# Minibinder replacements against a DUF1269 domain-containing protein

The target was a DUF1269 domain-containing protein from Micrococcales.

Target sequence: MLGDVAFVVVELRSAYPGPPVLEPLLRQVEDGTLRVLDFLVVRRDAAEGHRITEVDGDDFSLAGLPLYAPGLISLDDVRHFLPWVPPGAVAAVILVEQRWDIRFIREVEDAGDRILATQAIPSAVANAALVATLGTSP

Starting binder: NEQLELMKEVLGEIFDQYAEEVKSGKYTRREANTLFAFDFKEKMAERGYDAEPYTLAARLYFVLRLAQQ

The two are predicted to dock like this:
């Protein structure tokens, strides 16, 4: 089962992601707070076109950052985000799974204890409950 | 339930076609995944089910199963 999934779209300074994007991302993966599902680079042409560059873990420095589901970002997703990318610019489109529990679970299990359950509550549900509570408080 | 069983059937039914198109080089994984999820939703709609909420699940099914081959 996947945790919360999110897109992150980052304008790049060059045709490839460099240390300013990769190092923070890799640190989060190593800390166990997220997992990278998929990662691609898109260049928006000045008019209407775009080009996608694959950053498969086998072929690039990004290979130190394994992709769990290469290809999961669809062409429809790219087209959806393209308007946010300035004409002529290059952006990384990154799909991540938030894994708050990885480091915690690993450390607890390494100490010899066992996690019996976790359960997430979607943020929209939690926020709706807060609004209802605050709106009815005497 | 009936919708879940139908979804499993449709996903399995169309997988081989798109997997072969990737293997032959006709489509990249990303192109095939895009078309696969669309085809899945259209086939579900023909049976009276709105499968839009399951788009990500269908895409995940495809790319993970493809990787196992």
């Amino acid at each position: 089962m996947l945790g919360d999934v999110a897109f992150v779209v980052v304008e790049l300074r060059s045709a490839y992601p460099g240390p300013p994007v990769l190092e923070p991302l890799l640190r989060q993966v190593e800390d166990g707070t997220l997992r990278v599902l998929d990662f691609l680079v898109v260049r928006r042409d000045a008019a209407e076109g775009h080009r996608i560059t694959e950053v498969d873990g086998d072929d690039f420095s990004l290979a130190g950052l394994p992709l769990y589901a290469p290809g999961l970002i669809s062409l429809d997703d790219v087209r959806h985000f393209l308007p946010w990318v300035p004409p002529g610019a290059v952006a990384a489109v990154i799909l991540v799974e938030q894994r708050w529990d990885i480091r915690f679970i690993r450390e607890v299990e390494d100490a010899g204890d066992r996690i019996l359950a976790t359960q997430a509550i979607p943020s929209a549900v939690a926020n709706a409950a807060l609004v209802a509570t605050l709106g009815t408080s005497p | 339930n009936e919708q879940l069983e139908l979804m499993k059937e449709v996903l399995g039914e169309i997988f081989d076609q798109y997997a072969e198109e990737v293997k032959s080089g006709k489509y990249t994984r990303r192109e095939a995944n895009t078309l696969f999820a669309f085809d899945f939703k259209e086939k579900m709609a023909e049976r009276g089910y709105d499968a839009e909420p399951y788009t990500l699940a269908a895409r995940l099914y495809f790319v993970l199963r493809l990787a196992q081959q």

All structures were computed, and each effect on binding reflects a prediction model's assessment of the interface, not a measurement.

## Leucine in place of Asn33, asparagine in place of Arg59

Binder Asn33, in helix 2, hydrogen-bonded to the target's Gly71 backbone. Binder Arg59, in helix 3, hydrogen-bonded to target Ser74 and formed salt bridges with Asp76 and Asp77. When both replacements entered the parent (the best design so far), predicted binding declined sharply. The mutant could not be placed reliably, perhaps because leucine's side chain cannot hydrogen-bond and asparagine lacks arginine's charge and reach.

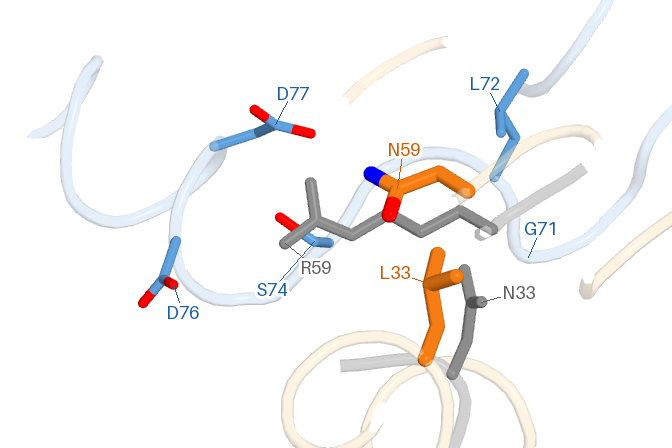
Binder Asn59 and Leu33 near target Gly71, Ser74, Asp76 and Asp77, with old side chains gray, new ones orange and target residues blue. Dashes in these pictures mark polar contacts in a single prediction; a bond that most other predictions lack is treated as absent in the text.

## Isoleucine, valine, methionine and alanine in place of Arg29, Leu56, Arg59 and Leu64

Besides Arg59's polar contacts, binder Arg29 grazed target Pro70, while binder Leu56 and Leu64 rested against target Leu72 and Tyr68, respectively. The predicted outcome was a large loss. No dependable pose emerged; removing charge while shrinking hydrophobic side chains may have cost both attraction and fit.

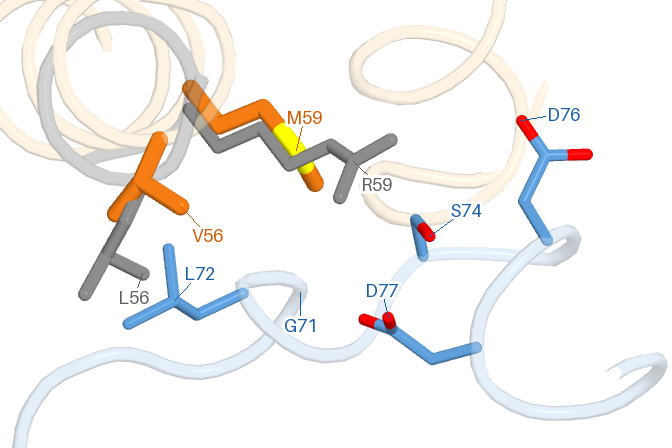
Binder Met59 and Val56 near target Leu72, Ser74, Asp76 and Asp77.

## Lysine in place of Thr34, tyrosine in place of Leu60

Binder Thr34 hydrogen-bonded to the target's Leu75 backbone, and binder Leu60 nestled against target Leu2 and Leu72. Due to these replacements, the modelled interaction was severely undermined. The pose became uncertain, possibly because both larger side chains fitted poorly at close quarters.

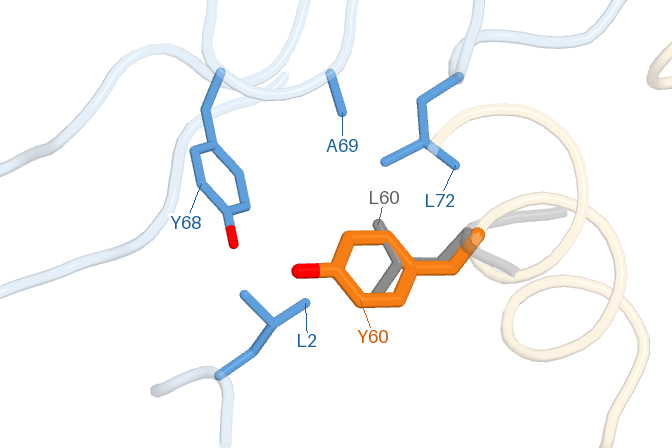
Binder Tyr60, overlaid on the parent's pose, near target Leu2 and Leu72.

## Glutamine in place of Glu31, glutamate in place of Leu56

Binder Glu31 only brushed target Leu75, whereas binder Leu56 lay against target Leu72. When the pair was introduced, predicted binding fell steeply. No clear arrangement was found. A carboxylate plausibly suited neither the target's leucine nor its nearby Asp77, although Gln31 may have contributed.

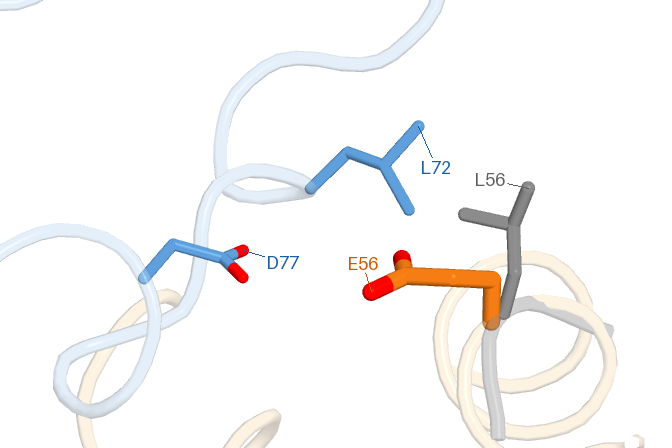
Binder Glu56, overlaid on the parent's pose, near target Leu72 and Asp77.

## Tryptophan in place of Arg59, phenylalanine in place of Leu60

These binder neighbours met the target's aspartates and leucines, respectively. The computed outcome for target engagement was a heavy loss. The mutant had no trustworthy pose; the rings offered no positive charge and may have crowded the site.

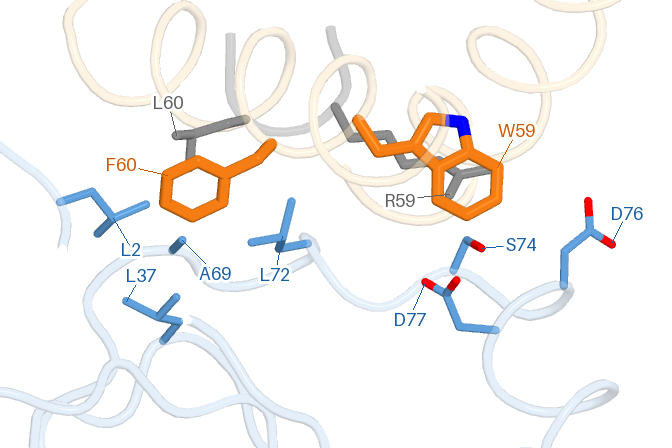
Binder Trp59 and Phe60 near target Leu2, Leu72, Asp76 and Asp77.

## Glutamate, isoleucine, asparagine and alanine in place of Arg29, Arg30, Thr34 and Leu60

Binder Arg30 formed salt bridges with target Asp38 and Glu54, hydrogen-bonded to the Ile73 backbone and leaned on Leu40 and Gly71. The other three touched target Pro70, Leu75 and the Leu2/Leu72 patch, respectively. Due to these replacements, the predicted interaction was greatly weakened. Placement was unreliable, and losing positive charge beside an acidic surface was one likely cause.

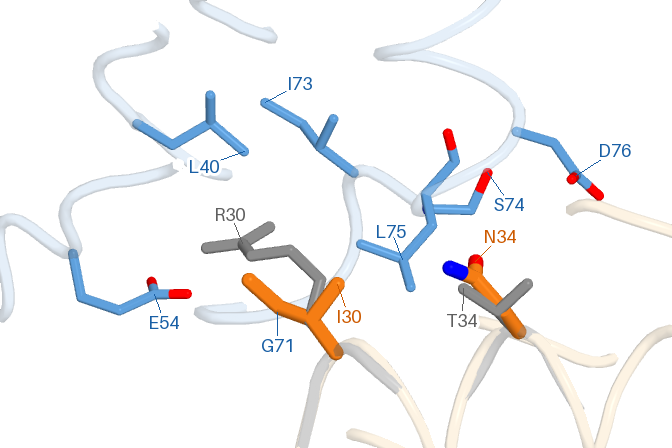
Binder Ile30 and Asn34, overlaid on the parent's pose, near target Glu54, Ile73 and Leu75.

## Valine, isoleucine, glycine and histidine in place of Arg29, Glu31, Leu56 and Arg59

Binder Arg29 and Glu31 were peripheral, while Leu56 covered target Leu72 and Arg59 reached the target's aspartates. When all four were replaced, predicted binding dropped drastically. No pose was convincing. Glycine removes packing and tends to loosen helices, and mostly neutral histidine probably substituted poorly for arginine.

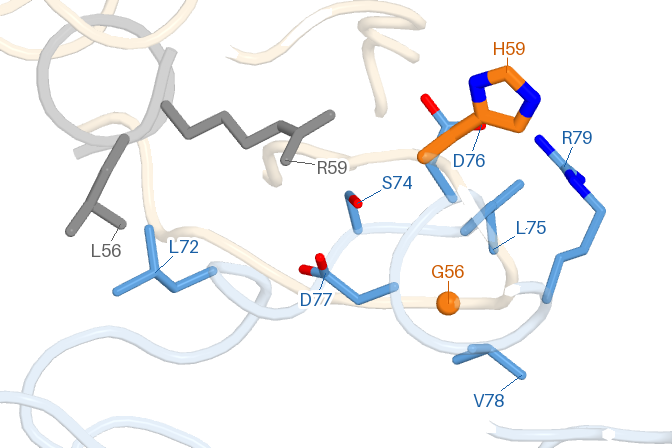
Binder His59 and Gly56, overlaid on the parent's pose, near target Leu72, Asp76 and Asp77.

## Tryptophan in place of Arg29, isoleucine in place of Leu60

Binder Arg29 skimmed target Pro70, and binder Leu60 contacted target Leu2 and Leu72. The predicted outcome was a major loss, with no settled pose. Isoleucine kept the hydrophobicity, so its different branching or the accompanying tryptophan may have been responsible.

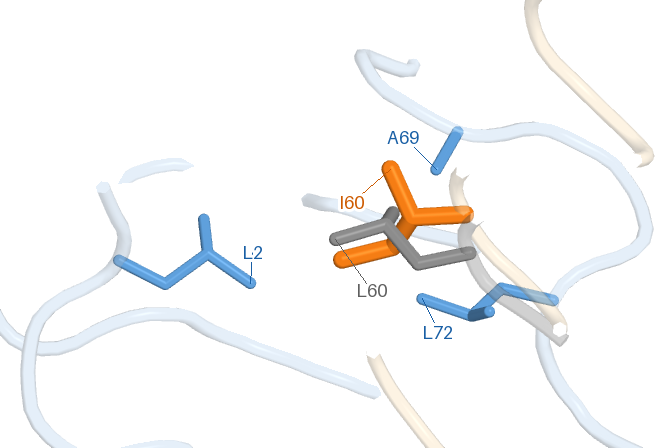
Binder Ile60 near target Leu2, Ala69 and Leu72.

## Tryptophan in place of Arg29, histidine in place of Arg30

Binder Arg29 lay at the edge of target Pro70, while binder Arg30 bridged target Asp38 and Glu54. Due to the two replacements, the modelled interaction was badly undermined. The pose was indeterminate. Histidine probably could not maintain the salt bridges, though Trp29 again confounded the interpretation.

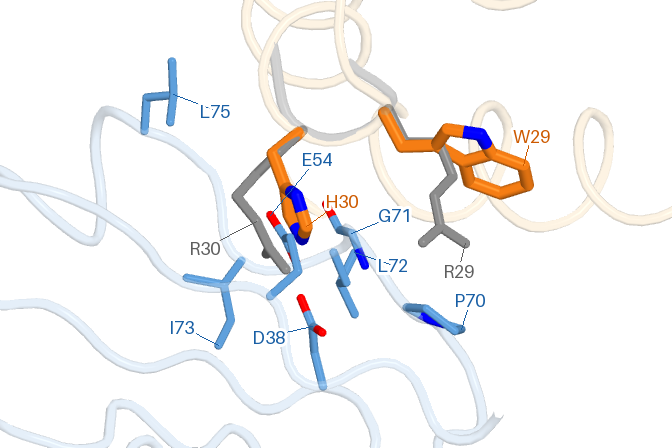
Binder His30 and Trp29, overlaid on the parent's pose, near target Asp38, Glu54 and Pro70.

## Phenylalanine in place of Gln3, threonine in place of Asn33

Binder Gln3, in helix 1, had no persistent target contact; binder Asn33 bonded to the target's Gly71 backbone. When both were replaced, predicted binding declined. Without a reliable pose, the contacts could not show which replacement mattered.

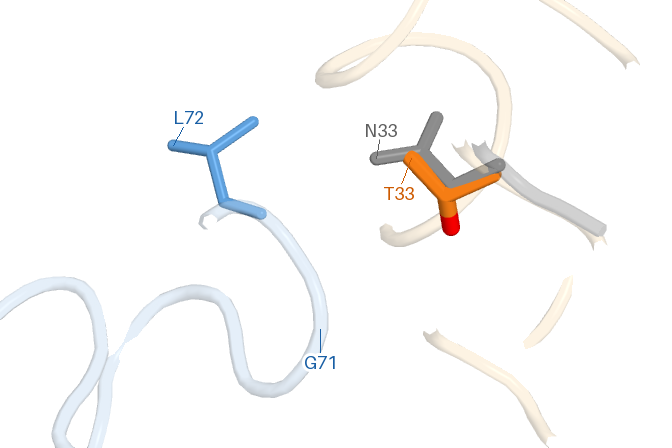
Binder Thr33 near target Gly71 and Leu72.

## Phenylalanine in place of Tyr49, lysine in place of Leu64

Binder Tyr49 sat in a loop without steady target contact, and binder Leu64 lay against target Tyr68. The predicted outcome was an improvement, and this mutant became the parent. Phe49 made no lasting contact, but Lys64 kept the Tyr68 packing and added a hydrogen bond to its backbone. Binder Arg29 also gained a salt bridge with target Glu54 and packing against Pro70. Lysine's hydrocarbon stem and polar tip plausibly suited this spot, although it was not tested alone.

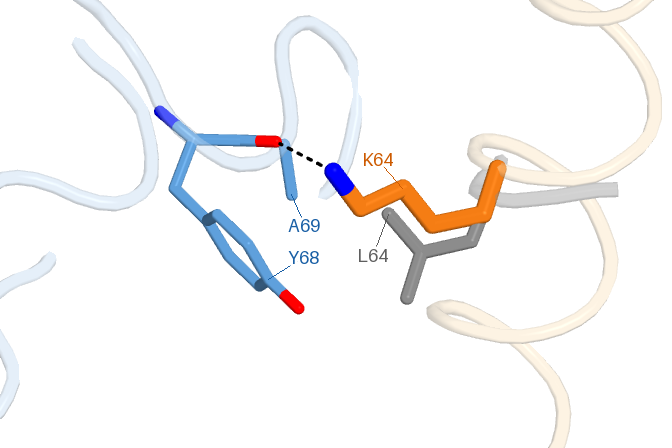
Binder Lys64 near target Tyr68 and Ala69.

## Alanine, glutamate, asparagine and isoleucine in place of Glu52, Pro53, Thr55 and Val63

Of these binder residues, only Val63 consistently touched the target, at Gly71 and Leu72. Due to the replacements, the predicted interaction was reinforced, and all four were carried forward. Ile63 lay along target Ala69, Pro70 and Gly71, while the other three remained off the interface. Binder Arg30 gained packing against target Leu75, Thr34 against Ser74, and Arg59 bonded to the target's Leu72 backbone. Binder Arg29 lost its newly gained contacts, and Arg30 its packing against target Glu54. Isoleucine may have filled the space better, or the changes around the start of helix 3 may have adjusted the fit.

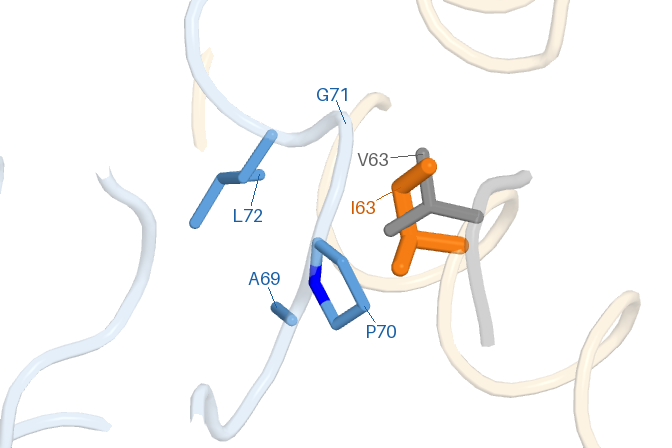
Binder Ile63 near target Ala69, Pro70, Gly71 and Leu72.

## Arginine in place of Met7, asparagine in place of Phe38

Neither binder residue, in helices 1 and 2 respectively, had steady target contact. When both were replaced, predicted binding improved, giving a new parent. Asn38 hydrogen-bonded to target Asp76, and binder Arg29 again rested against target Pro70. An amide likely suited the aspartate better than a nonpolar ring, although Arg7, still out of contact, may have helped indirectly.

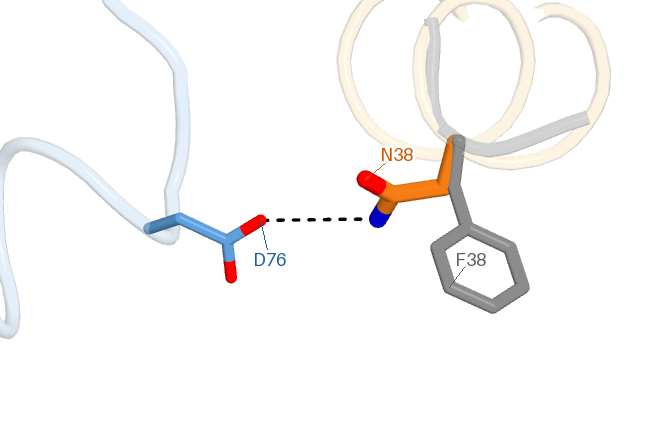
Binder Asn38 near target Asp76.

## Leucine in place of Arg30, tryptophan in place of Ile63

Binder Arg30 still paired with target Asp38 and Glu54, and binder Ile63 lined the target's Ala69–Gly71 loop. The computed outcome was a large loss. No credible pose remained: leucine could not form salt bridges, and tryptophan may have been too bulky.

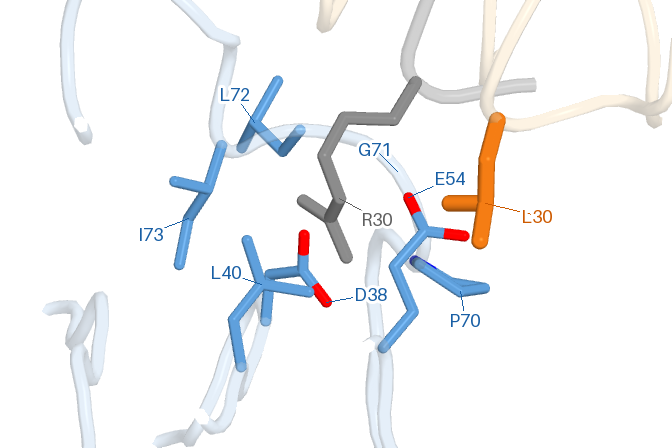
Binder Leu30 near target Asp38, Leu40, Glu54 and Ile73.

## Serine in place of Asn1, threonine in place of Asn33

Binder Asn1 had no regular target contact, while Asn33 retained its bond to target Gly71. With these replacements, the predicted interaction was essentially undisturbed, and the parent was kept. Thr33 merely grazed target Gly71. Binder Arg29 and Ile63 left target Pro70, and Ile63 gained target Leu72. The Asn33 bond thus seemed dispensable here; the earlier decline with Thr33 may have reflected Phe3 or the different parent.

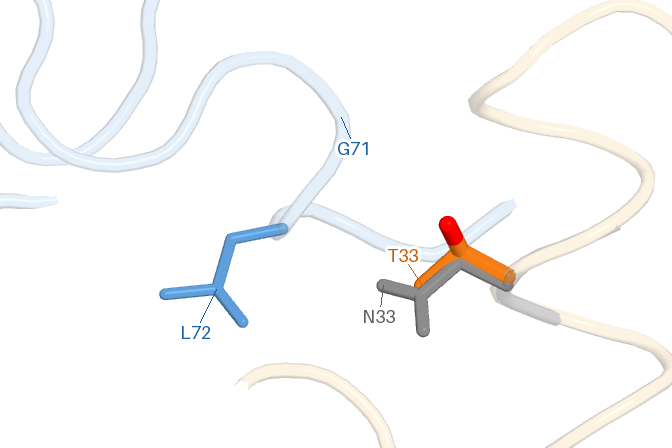
Binder Thr33 beside target Gly71 and Leu72.

## Glutamine in place of Glu21, glycine in place of Ala32

Neither binder residue steadily touched the target. When both were replaced, predicted binding held roughly steady, and the parent stayed. The new residues also made no lasting contact. Binder Arg29 lost its packing and backbone hydrogen bond with target Pro70, suggesting that these mattered little.

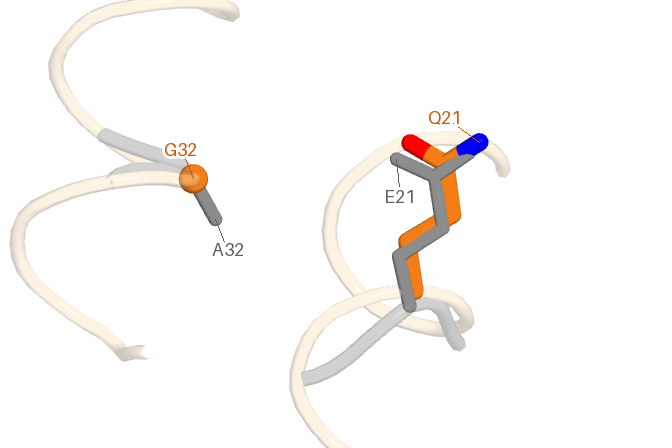
Binder Gln21 and Gly32, with no target residue close enough to draw.

## Final design

The best design carried Arg7, Asn38, Phe49, Ala52, Glu53, Asn55, Ile63 and Lys64. Its interface was modelled confidently, and its predicted binding far exceeded the starting binder's.

Final binder: NEQLELRKEVLGEIFDQYAEEVKSGKYTRREANTLFANDFKEKMAERGFDAAEYNLAARLYFIKRLAQQ

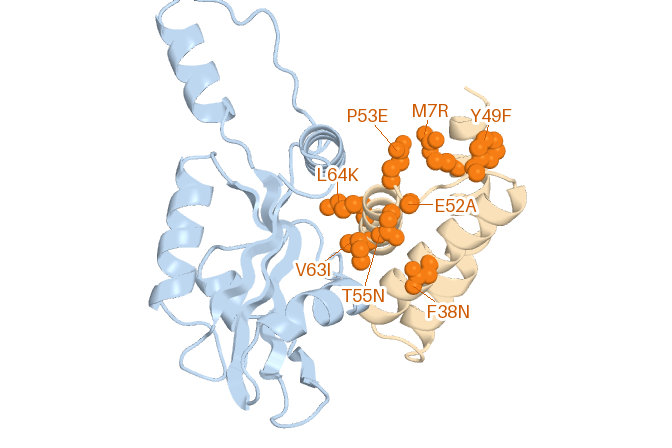
The final complex, with the target pale blue, the binder pale orange and side chains differing from the start as orange spheres.

## What the predictions favored

Binder helices 2 and 3 carried the interface, mainly along target Tyr68–Asp77. The predictions favored arginine at binder position 30, facing target Asp38 and Glu54, and at 59, facing Asp77. They favored leucines at binder positions 56 and 60 over target Leu72, flanked by Val5 and Leu2, and binder Thr34 against the target's Leu75 backbone. Every mutant altering these positions fared far worse, although none changed just one residue.

The improved designs paired binder Ile63 with the target's Ala69–Gly71 loop, and placed hydrogen-bond donors at binder positions 64 and 38, facing target Tyr68 and Asp76. Binder Asn33's bond and Arg29's contacts with target Pro70 appeared less important. The predictions argued against removing the charge at binder positions 30 and 59, shortening or acidifying position 56, and placing aromatic rings at 59, 60 or 63.